A surface rich in threonine and dotted with charged side chains poses a chemical problem: its polar groups are already well served by water, and a binder must replace whatever water it displaces. Such a site, built of strands and loops, was the target on a BIG2 domain-containing protein, of which the sequence may represent a single domain. Every structure and outcome below was computed, and none was measured.

Target sequence: MFTGSYGKLETNTATVTVNEKTVEVESVELDTITAEVKIGETIDLKATVKPDGATDKKLTWKSSDTELATVTQTGKVKGVSEGEVKITATSSNGKSAEATVTVSKPDTE

Starting nanobody (VHH): QVQLVESGGGLVQVGGSLRLSCVVSGSISSLDDIGWYRQAPGKRREMVADINSNDRTYYAGSVKGRFTISRDNAKKTSYLQMNNVKPEDTGVYYCRLFDDVAYWGQGTQVTVSS

Here is the predicted structure of the unmutated complex.
Amino acid sequence: MFTGSYGKLETNTATVTVNEKTVEVESVELDTITAEVKIGETIDLKATVKPDGATDKKLTWKSSDTELATVTQTGKVKGVSEGEVKITATSSNGKSAEATVTVSKPDTE
Amino acid sequence: QVQLVESGGGLVQVGGSLRLSCVVSGSISSLDDIGWYRQAPGKRREMVADINSNDRTYYAGSVKGRFTISRDNAKKTSYLQMNNVKPEDTGVYYCRLFDDVAYWGQGTQVTVSS
């Protein structure tokens, strides 16, 4: 009987657990580490999970201050008030990447 | 499946008041991040008020002290109370639910006359 499992090494001291073949997330990368958005406008931060073959590529996005900017779970950022804010994308196994977003006043007409 | 419908627009005299409503229907759980925008002819659409999940509000400087945003999650409705209106408040007013997919209303016209 064939199974498609391979071992996962938990720690130097842990019992090796053989699981179904999974590919862990090794890193999360953003297309930029700095960005600007104007109040009321949106930008998209694009995240890349490495390796491409990782089993679970889901990311959770957070804003360090939702008074300054909010973010959706696909990385769309809305500027709310002037200032600098950190936007972080985190994988299910805790790998993360962060961008500093500067929110600025709208252009004058 | 998600629709936003603005209402309450119309003619209002300078110094008067008007209350806009945005009713949200469809498969949503809350109005956690909803904003009001306006667009005057020949101008860019601008955010005039916003309310986030923590009930924190933002107002553009041109409307601060005169406009109040609120929401009622039970009715799935956001309100924009416009007081002491000025000619420069004339435009089409839109509500927006900020989400992974942008949801906008069709707009309601506000015209401030002297």

Residues were numbered sequentially along each chain, without an antibody numbering scheme. Each round altered the nanobody and was compared with the working design, the best so far. Changes were carried forward only where stated.

## Round 1: D50N

D50N replaced a CDR2 aspartate that formed a salt bridge with target K78. Predicted affinity fell sharply. The variant could not be placed reliably on the target, so the starting design may have depended on that charge pair.

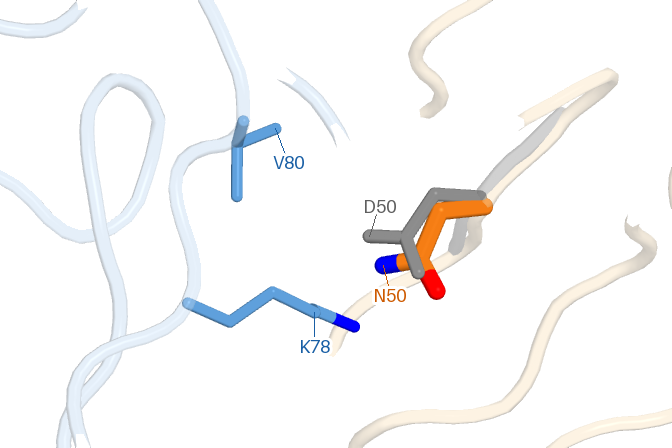
D50N is overlaid on the earlier pose near K78 and V80, with the old side chain gray, the new one orange and target residues blue. Here and below, any dashes link polar atoms that lie close in one sampled model; the text follows the consensus of the predictions, so the two can differ.

## Round 2: R96N/D100T

R96N/D100T altered CDR3, where R96 grazed target G40, T42 and K78, and D100 hydrogen-bonded to target T72 and T74. The predicted effect was strongly negative. No dependable binding mode emerged. Threonine may have been a poor substitute for the carboxylate, but either change could have been responsible.

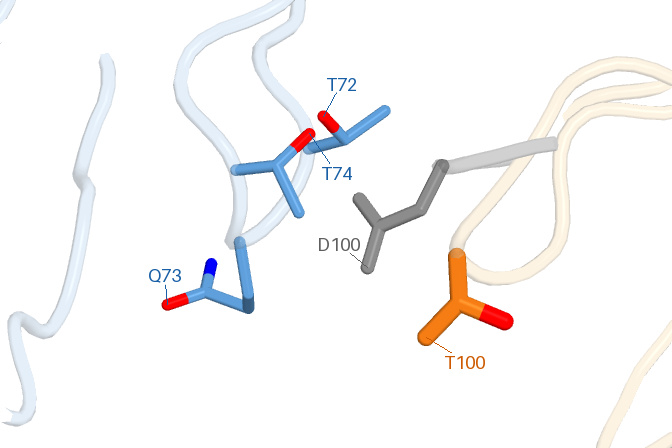
D100T is overlaid on the earlier pose beside target T72, Q73 and T74.

## Round 3: R96N/D100N

R96N/D100N revisited the same arginine and the aspartate bonded to target T72 and T74. Predicted affinity again dropped steeply, and the complex was uncertain. Asparagine preserved the shape of D100 without rescuing the design, which pointed to the lost negative charge, the shared R96N change, or both.

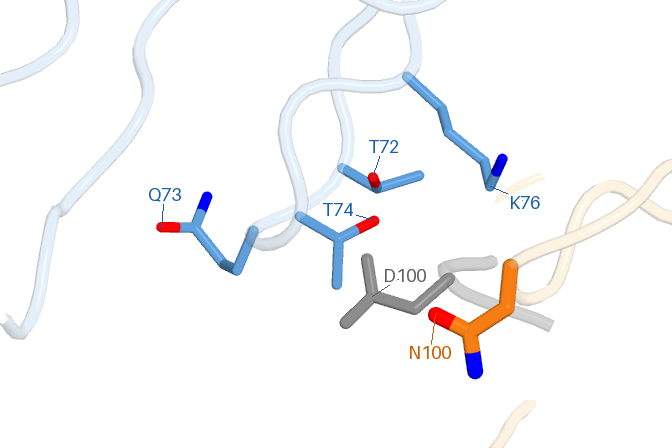
D100N is shown with target T72, Q73, T74 and K76.

## Round 4: R56T/R96L

R56T/R96L replaced CDR2 R56, which lay against target E67 in a salt bridge, and the lightly engaged R96. The pair was expected to hurt badly. The model found no convincing placement. Losing the partner of E67 was a plausible cause, although every variant lacking R96 had also fared poorly.

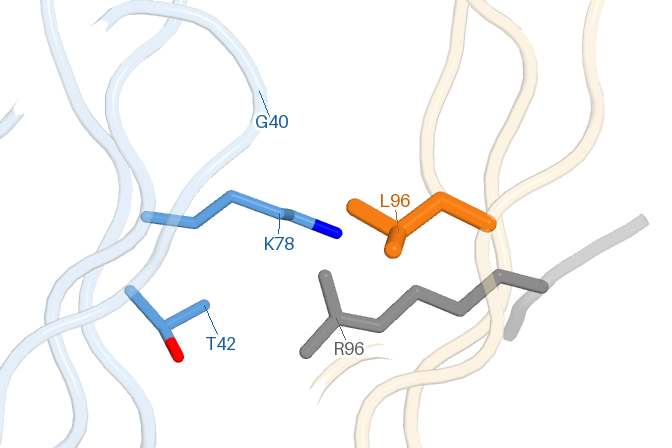
R96L is shown with target G40, T42 and K78.

## Round 5: D33Q/F98H

In D33Q/F98H, the original CDR1 aspartate hydrogen-bonded to target T70 and paired with K78, while the CDR3 phenylalanine covered target T42, T70, T72, K76, V77 and K78. A large fall in predicted affinity followed. With the geometry unresolved, the loss of a charge could not be separated from that of a nonpolar ring.

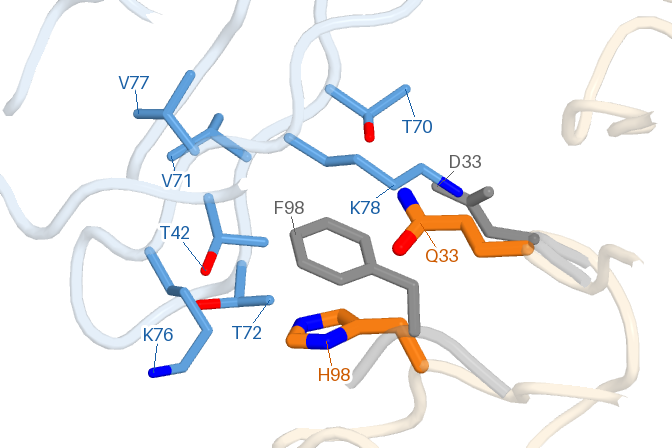
D33Q/F98H is overlaid on the earlier pose among target T42, T70, T72, K76 and K78.

## Round 6: D50N/N52Y

D50N/N52Y changed the aspartate paired with target K78 and a CDR2 asparagine that brushed target T66. The predicted effect was heavily negative, with no trustworthy model of the complex. D50N alone had done likewise, so little could be learned about the tyrosine.

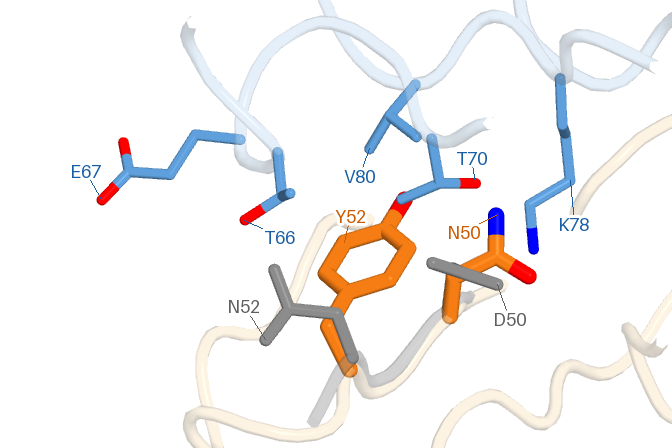
D50N/N52Y is overlaid on the earlier pose near target T66, E67, T70 and K78.

## Round 7: F98I/D100P

F98I/D100P replaced both the ring lying across the target strands and the aspartate bonded to target T72 and T74. Predicted affinity fell a long way, and the binding mode was left undefined. Isoleucine offers less surface, while proline lacks a polar side chain and constrains the backbone; either might have unseated CDR3.

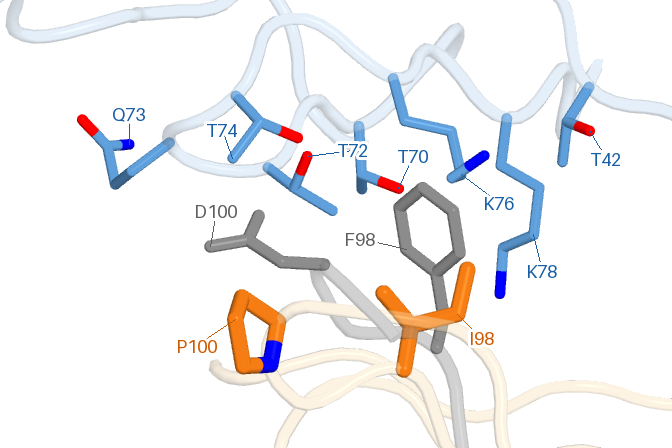
F98I/D100P is overlaid on the earlier pose near target T42, T72, T74, K76 and K78.

## Round 8: A102D

A102D changed a CDR3 alanine that had no persistent contact with the target. Predicted affinity rose, and the variant became the working design. D102 only skimmed target T42, but binder R96 gained a hydrogen bond to that threonine. The aspartate may therefore have acted indirectly, by positioning the arginine or its loop.

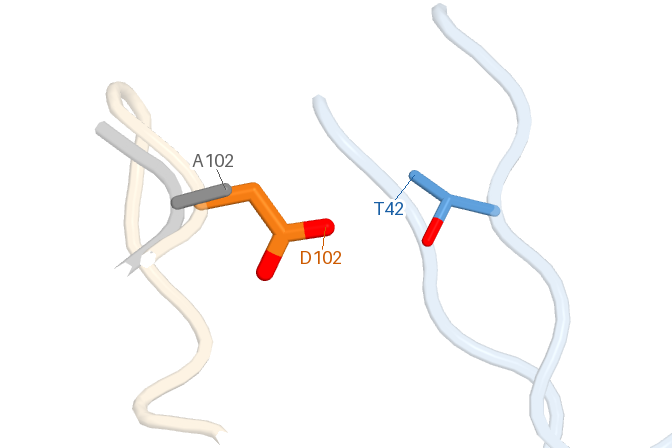
A102D is shown beside target T42.

## Round 9: D102V

D102V put valine in place of the new aspartate at the edge of target T42. This was expected to hurt considerably. The variant had no reliable placement. Since aspartate had outperformed both alanine and valine, polarity or charge appeared to matter here despite the scant direct contact.

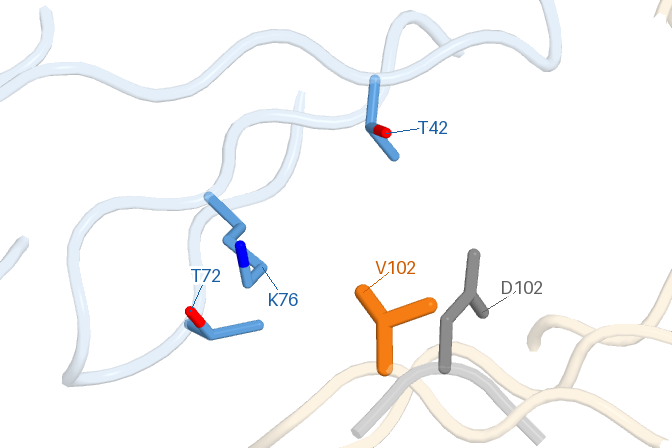
D102V is shown with target T42, T72 and K76.

## Round 10: N54D/R56K

N54D/R56K altered CDR2, where N54 lightly met target T66 and R56 formed its salt bridge with target E67. The predicted effect was positive, and both changes were kept. D54 hydrogen-bonded to T66, while K56 preserved the packing and charge pairing with E67. This round alone could not apportion the gain.

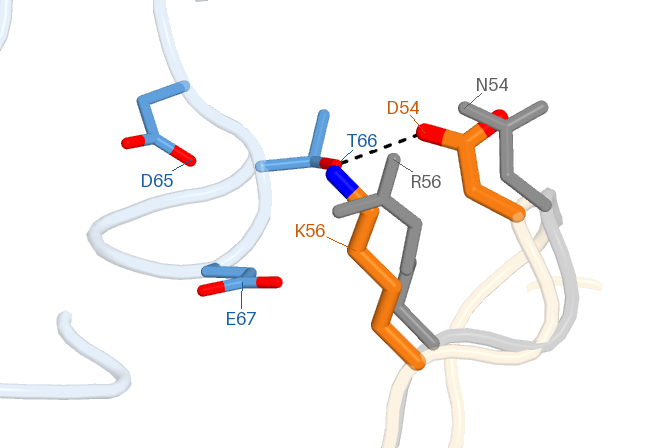
N54D/R56K is shown with target D65, T66 and E67.

## Round 11: D50N

D50N again replaced the aspartate paired with target K78, now in a design carrying D102, D54 and K56. Predicted affinity was essentially unchanged, and D50 stayed. N50 hydrogen-bonded to K78, and framework M47 gained packing against target V80. The contrast with round 1 suggested that the intervening changes had made this salt bridge dispensable.

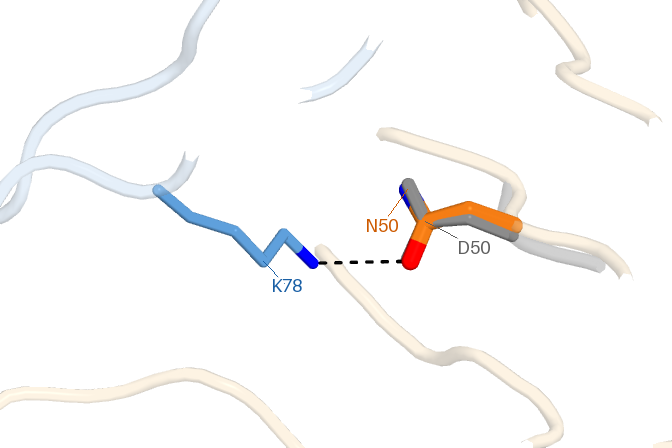
D50N is shown beside target K78.

## Round 12: D99T/V101D

D99T/V101D changed CDR3 D99, which grazed target T72 and K76, and V101, which had no lasting target contact. The pair was expected to help and entered the working design. T99 touched the same residues just as lightly and D101 made no stable contact, although binder M47 now rested against target V80. These contacts did not clearly explain the gain.

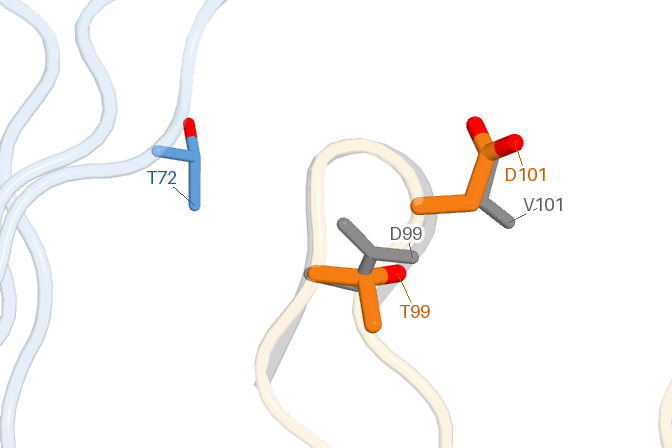
D99T/V101D is shown near target T72.

## Round 13: K56R

K56R restored arginine where lysine lay against target E67 in a salt bridge. Predicted affinity fell. Arginine made the same kinds of contact, so the reason was not evident, but the reversal supported a contribution from lysine in round 10.

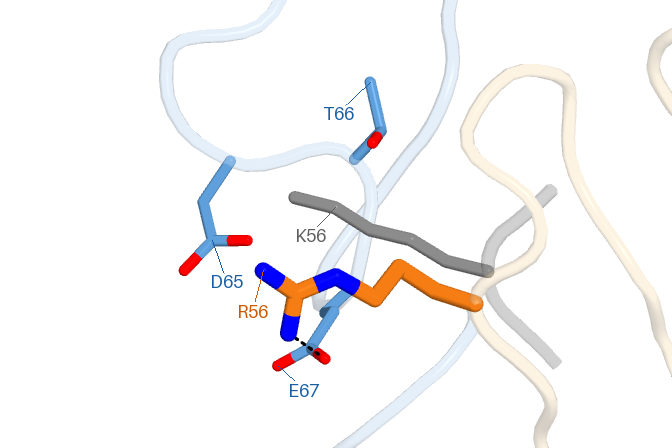
K56R is shown with target D65, T66 and E67.

## Round 14: D54N

D54N reverted the aspartate that hydrogen-bonded to target T66. The predicted effect was neutral, and D54 was retained. N54 made only glancing contact with T66, implying that the hydrogen bond added little and that R56K probably accounted for most of the earlier gain.

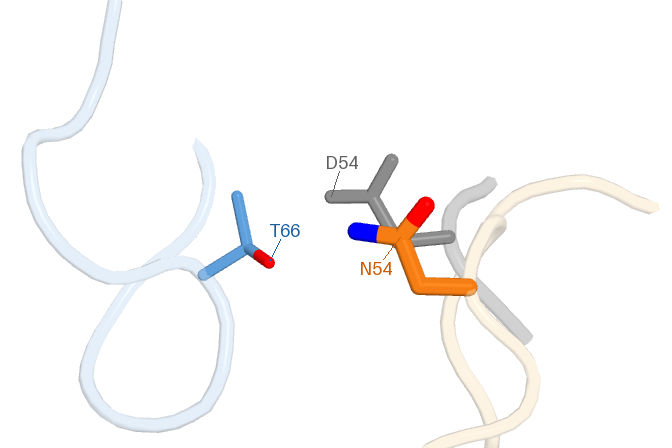
D54N is shown beside target T66.

## Round 15: K56R/T99D

K56R/T99D reverted the lysine paired with target E67 and the threonine bordering target T72 and K76. Predicted affinity fell markedly, although both positions kept their contacts. The loss exceeded that from K56R alone, suggesting that threonine was preferable at 99, perhaps because aspartate there crowded negative charge beside binder D100, D101 and D102.

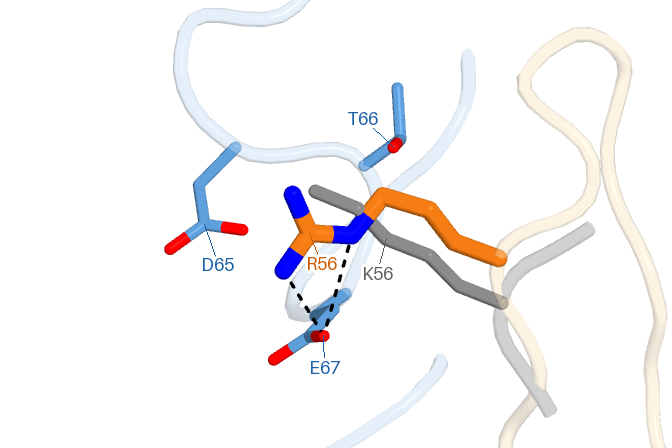
K56R is shown with target D65, T66 and E67.

## Round 16: F98V

F98V shortened the side chain that spanned target T42, T72, K76, V77 and K78. The change was expected to hurt severely. V98 reached only K76; binder D100 also lost its hydrogen bond to T72, and M47 its packing on V80. The broad ring seemed both to cover the strands and to steady other contacts, consistent with the poor results of variants containing histidine or isoleucine here.

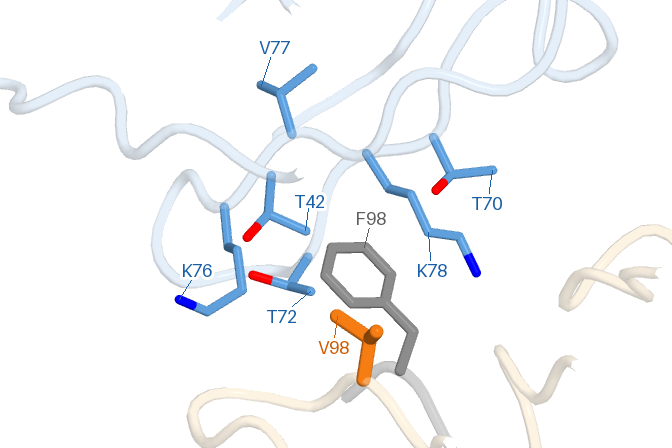
F98V is shown with target T42, T70, T72, K76, V77 and K78.

## Round 17: D100L/D102N

D100L/D102N replaced two CDR3 aspartates. D100 hydrogen-bonded to target T72 and the backbone of Q73 and T74, while D102 skimmed target T42. The predicted effect was strongly negative, and no credible complex was obtained. Leucine could not have accepted those hydrogen bonds, though neutralizing D102 may also have contributed.

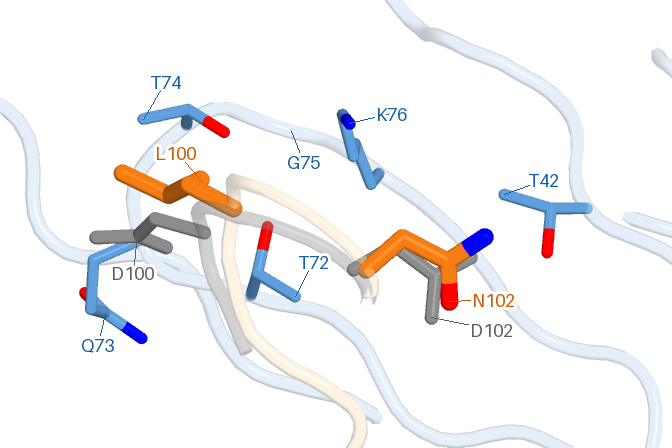
D100L/D102N is overlaid on the earlier pose near target T42, T72, Q73, T74 and K76.

## Round 18: D33W

D33W placed tryptophan where aspartate had hydrogen-bonded to target T70 and formed a salt bridge with K78. Predicted affinity dropped substantially. W33 lay against T70, K78 and V80, but binder N52 lost its hydrogen bonds to target T66, and M47 lost V80. Added bulk apparently disturbed its neighbors without compensating for the missing polar interactions.

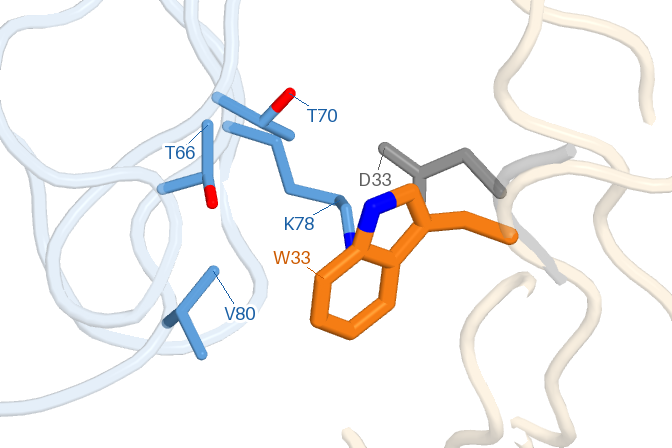
D33W is shown with target T66, T70, K78 and V80.

## Round 19: S53Y

S53Y changed a CDR2 serine with no consistent target contact. Predicted affinity rose, and the change was kept. Y53 packed against target T66 and T70 and hydrogen-bonded to the backbone of V71, while binder D54 gained packing on T66. Binder N52 gave up its bond to the T66 side chain but kept that to the backbone. The tyrosine probably helped by covering unused surface while satisfying its own hydroxyl.

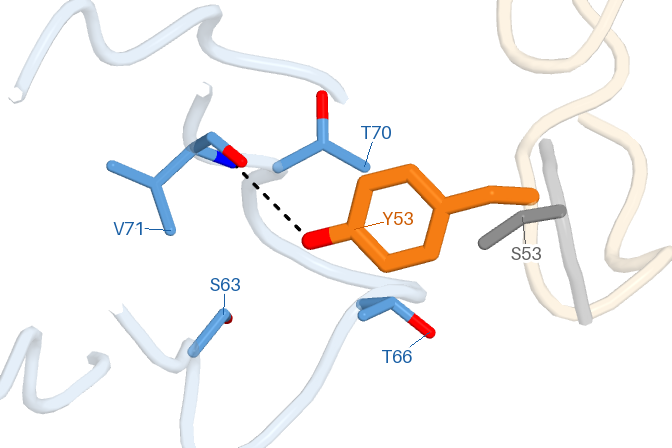
S53Y is shown with target S63, T66, T70 and V71.

## The resulting design

The best design carried S53Y/N54D/R56K/D99T/V101D/A102D. Its predicted affinity was far above that of the starting nanobody, and its interface was modelled with confidence.

Final sequence: QVQLVESGGGLVQVGGSLRLSCVVSGSISSLDDIGWYRQAPGKRREMVADINYDDKTYYAGSVKGRFTISRDNAKKTSYLQMNNVKPEDTGVYYCRLFTDDDYWGQGTQVTVSS

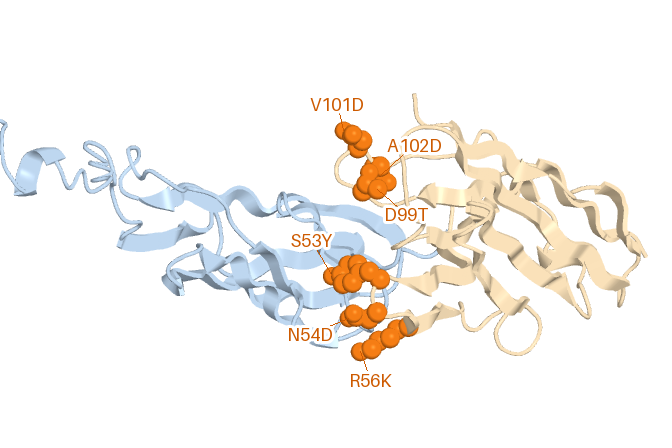
The whole final complex is shown with the target pale blue, the binder pale orange and the side chains that differ from the start as orange spheres.

## What the predictions favored

The predictions favored a broad aromatic ring at binder position 98, lying across the target strands, with polar groups around it. Binder D33 met target T70 and K78, and D50 also paired with K78, although asparagine was tolerated at 50 in an improved background. Binder D100 bonded to target T72 and T74, and R96 to G40 and T42. Every variant replacing either fared poorly, but neither was changed alone.

In CDR2, the preferred residues were tyrosine at 53, against target T66 and T70, and lysine over arginine at 56, beside target E67; position 54 accepted aspartate or asparagine. At the CDR3 margin, the predictions favored aspartate at 102 and threonine at 99, the latter introduced together with D101. Binder Y37, M47 and Y58 covered target I39, G40 and V80, but were never varied.

The changes to avoid were a small side chain at 98, a bulky uncharged one at 33, valine at 102 and, more tentatively, loss of the charges at 96 and 100. A new aromatic ring was expected to help where it filled vacant surface, and to hurt where it displaced established polar contacts.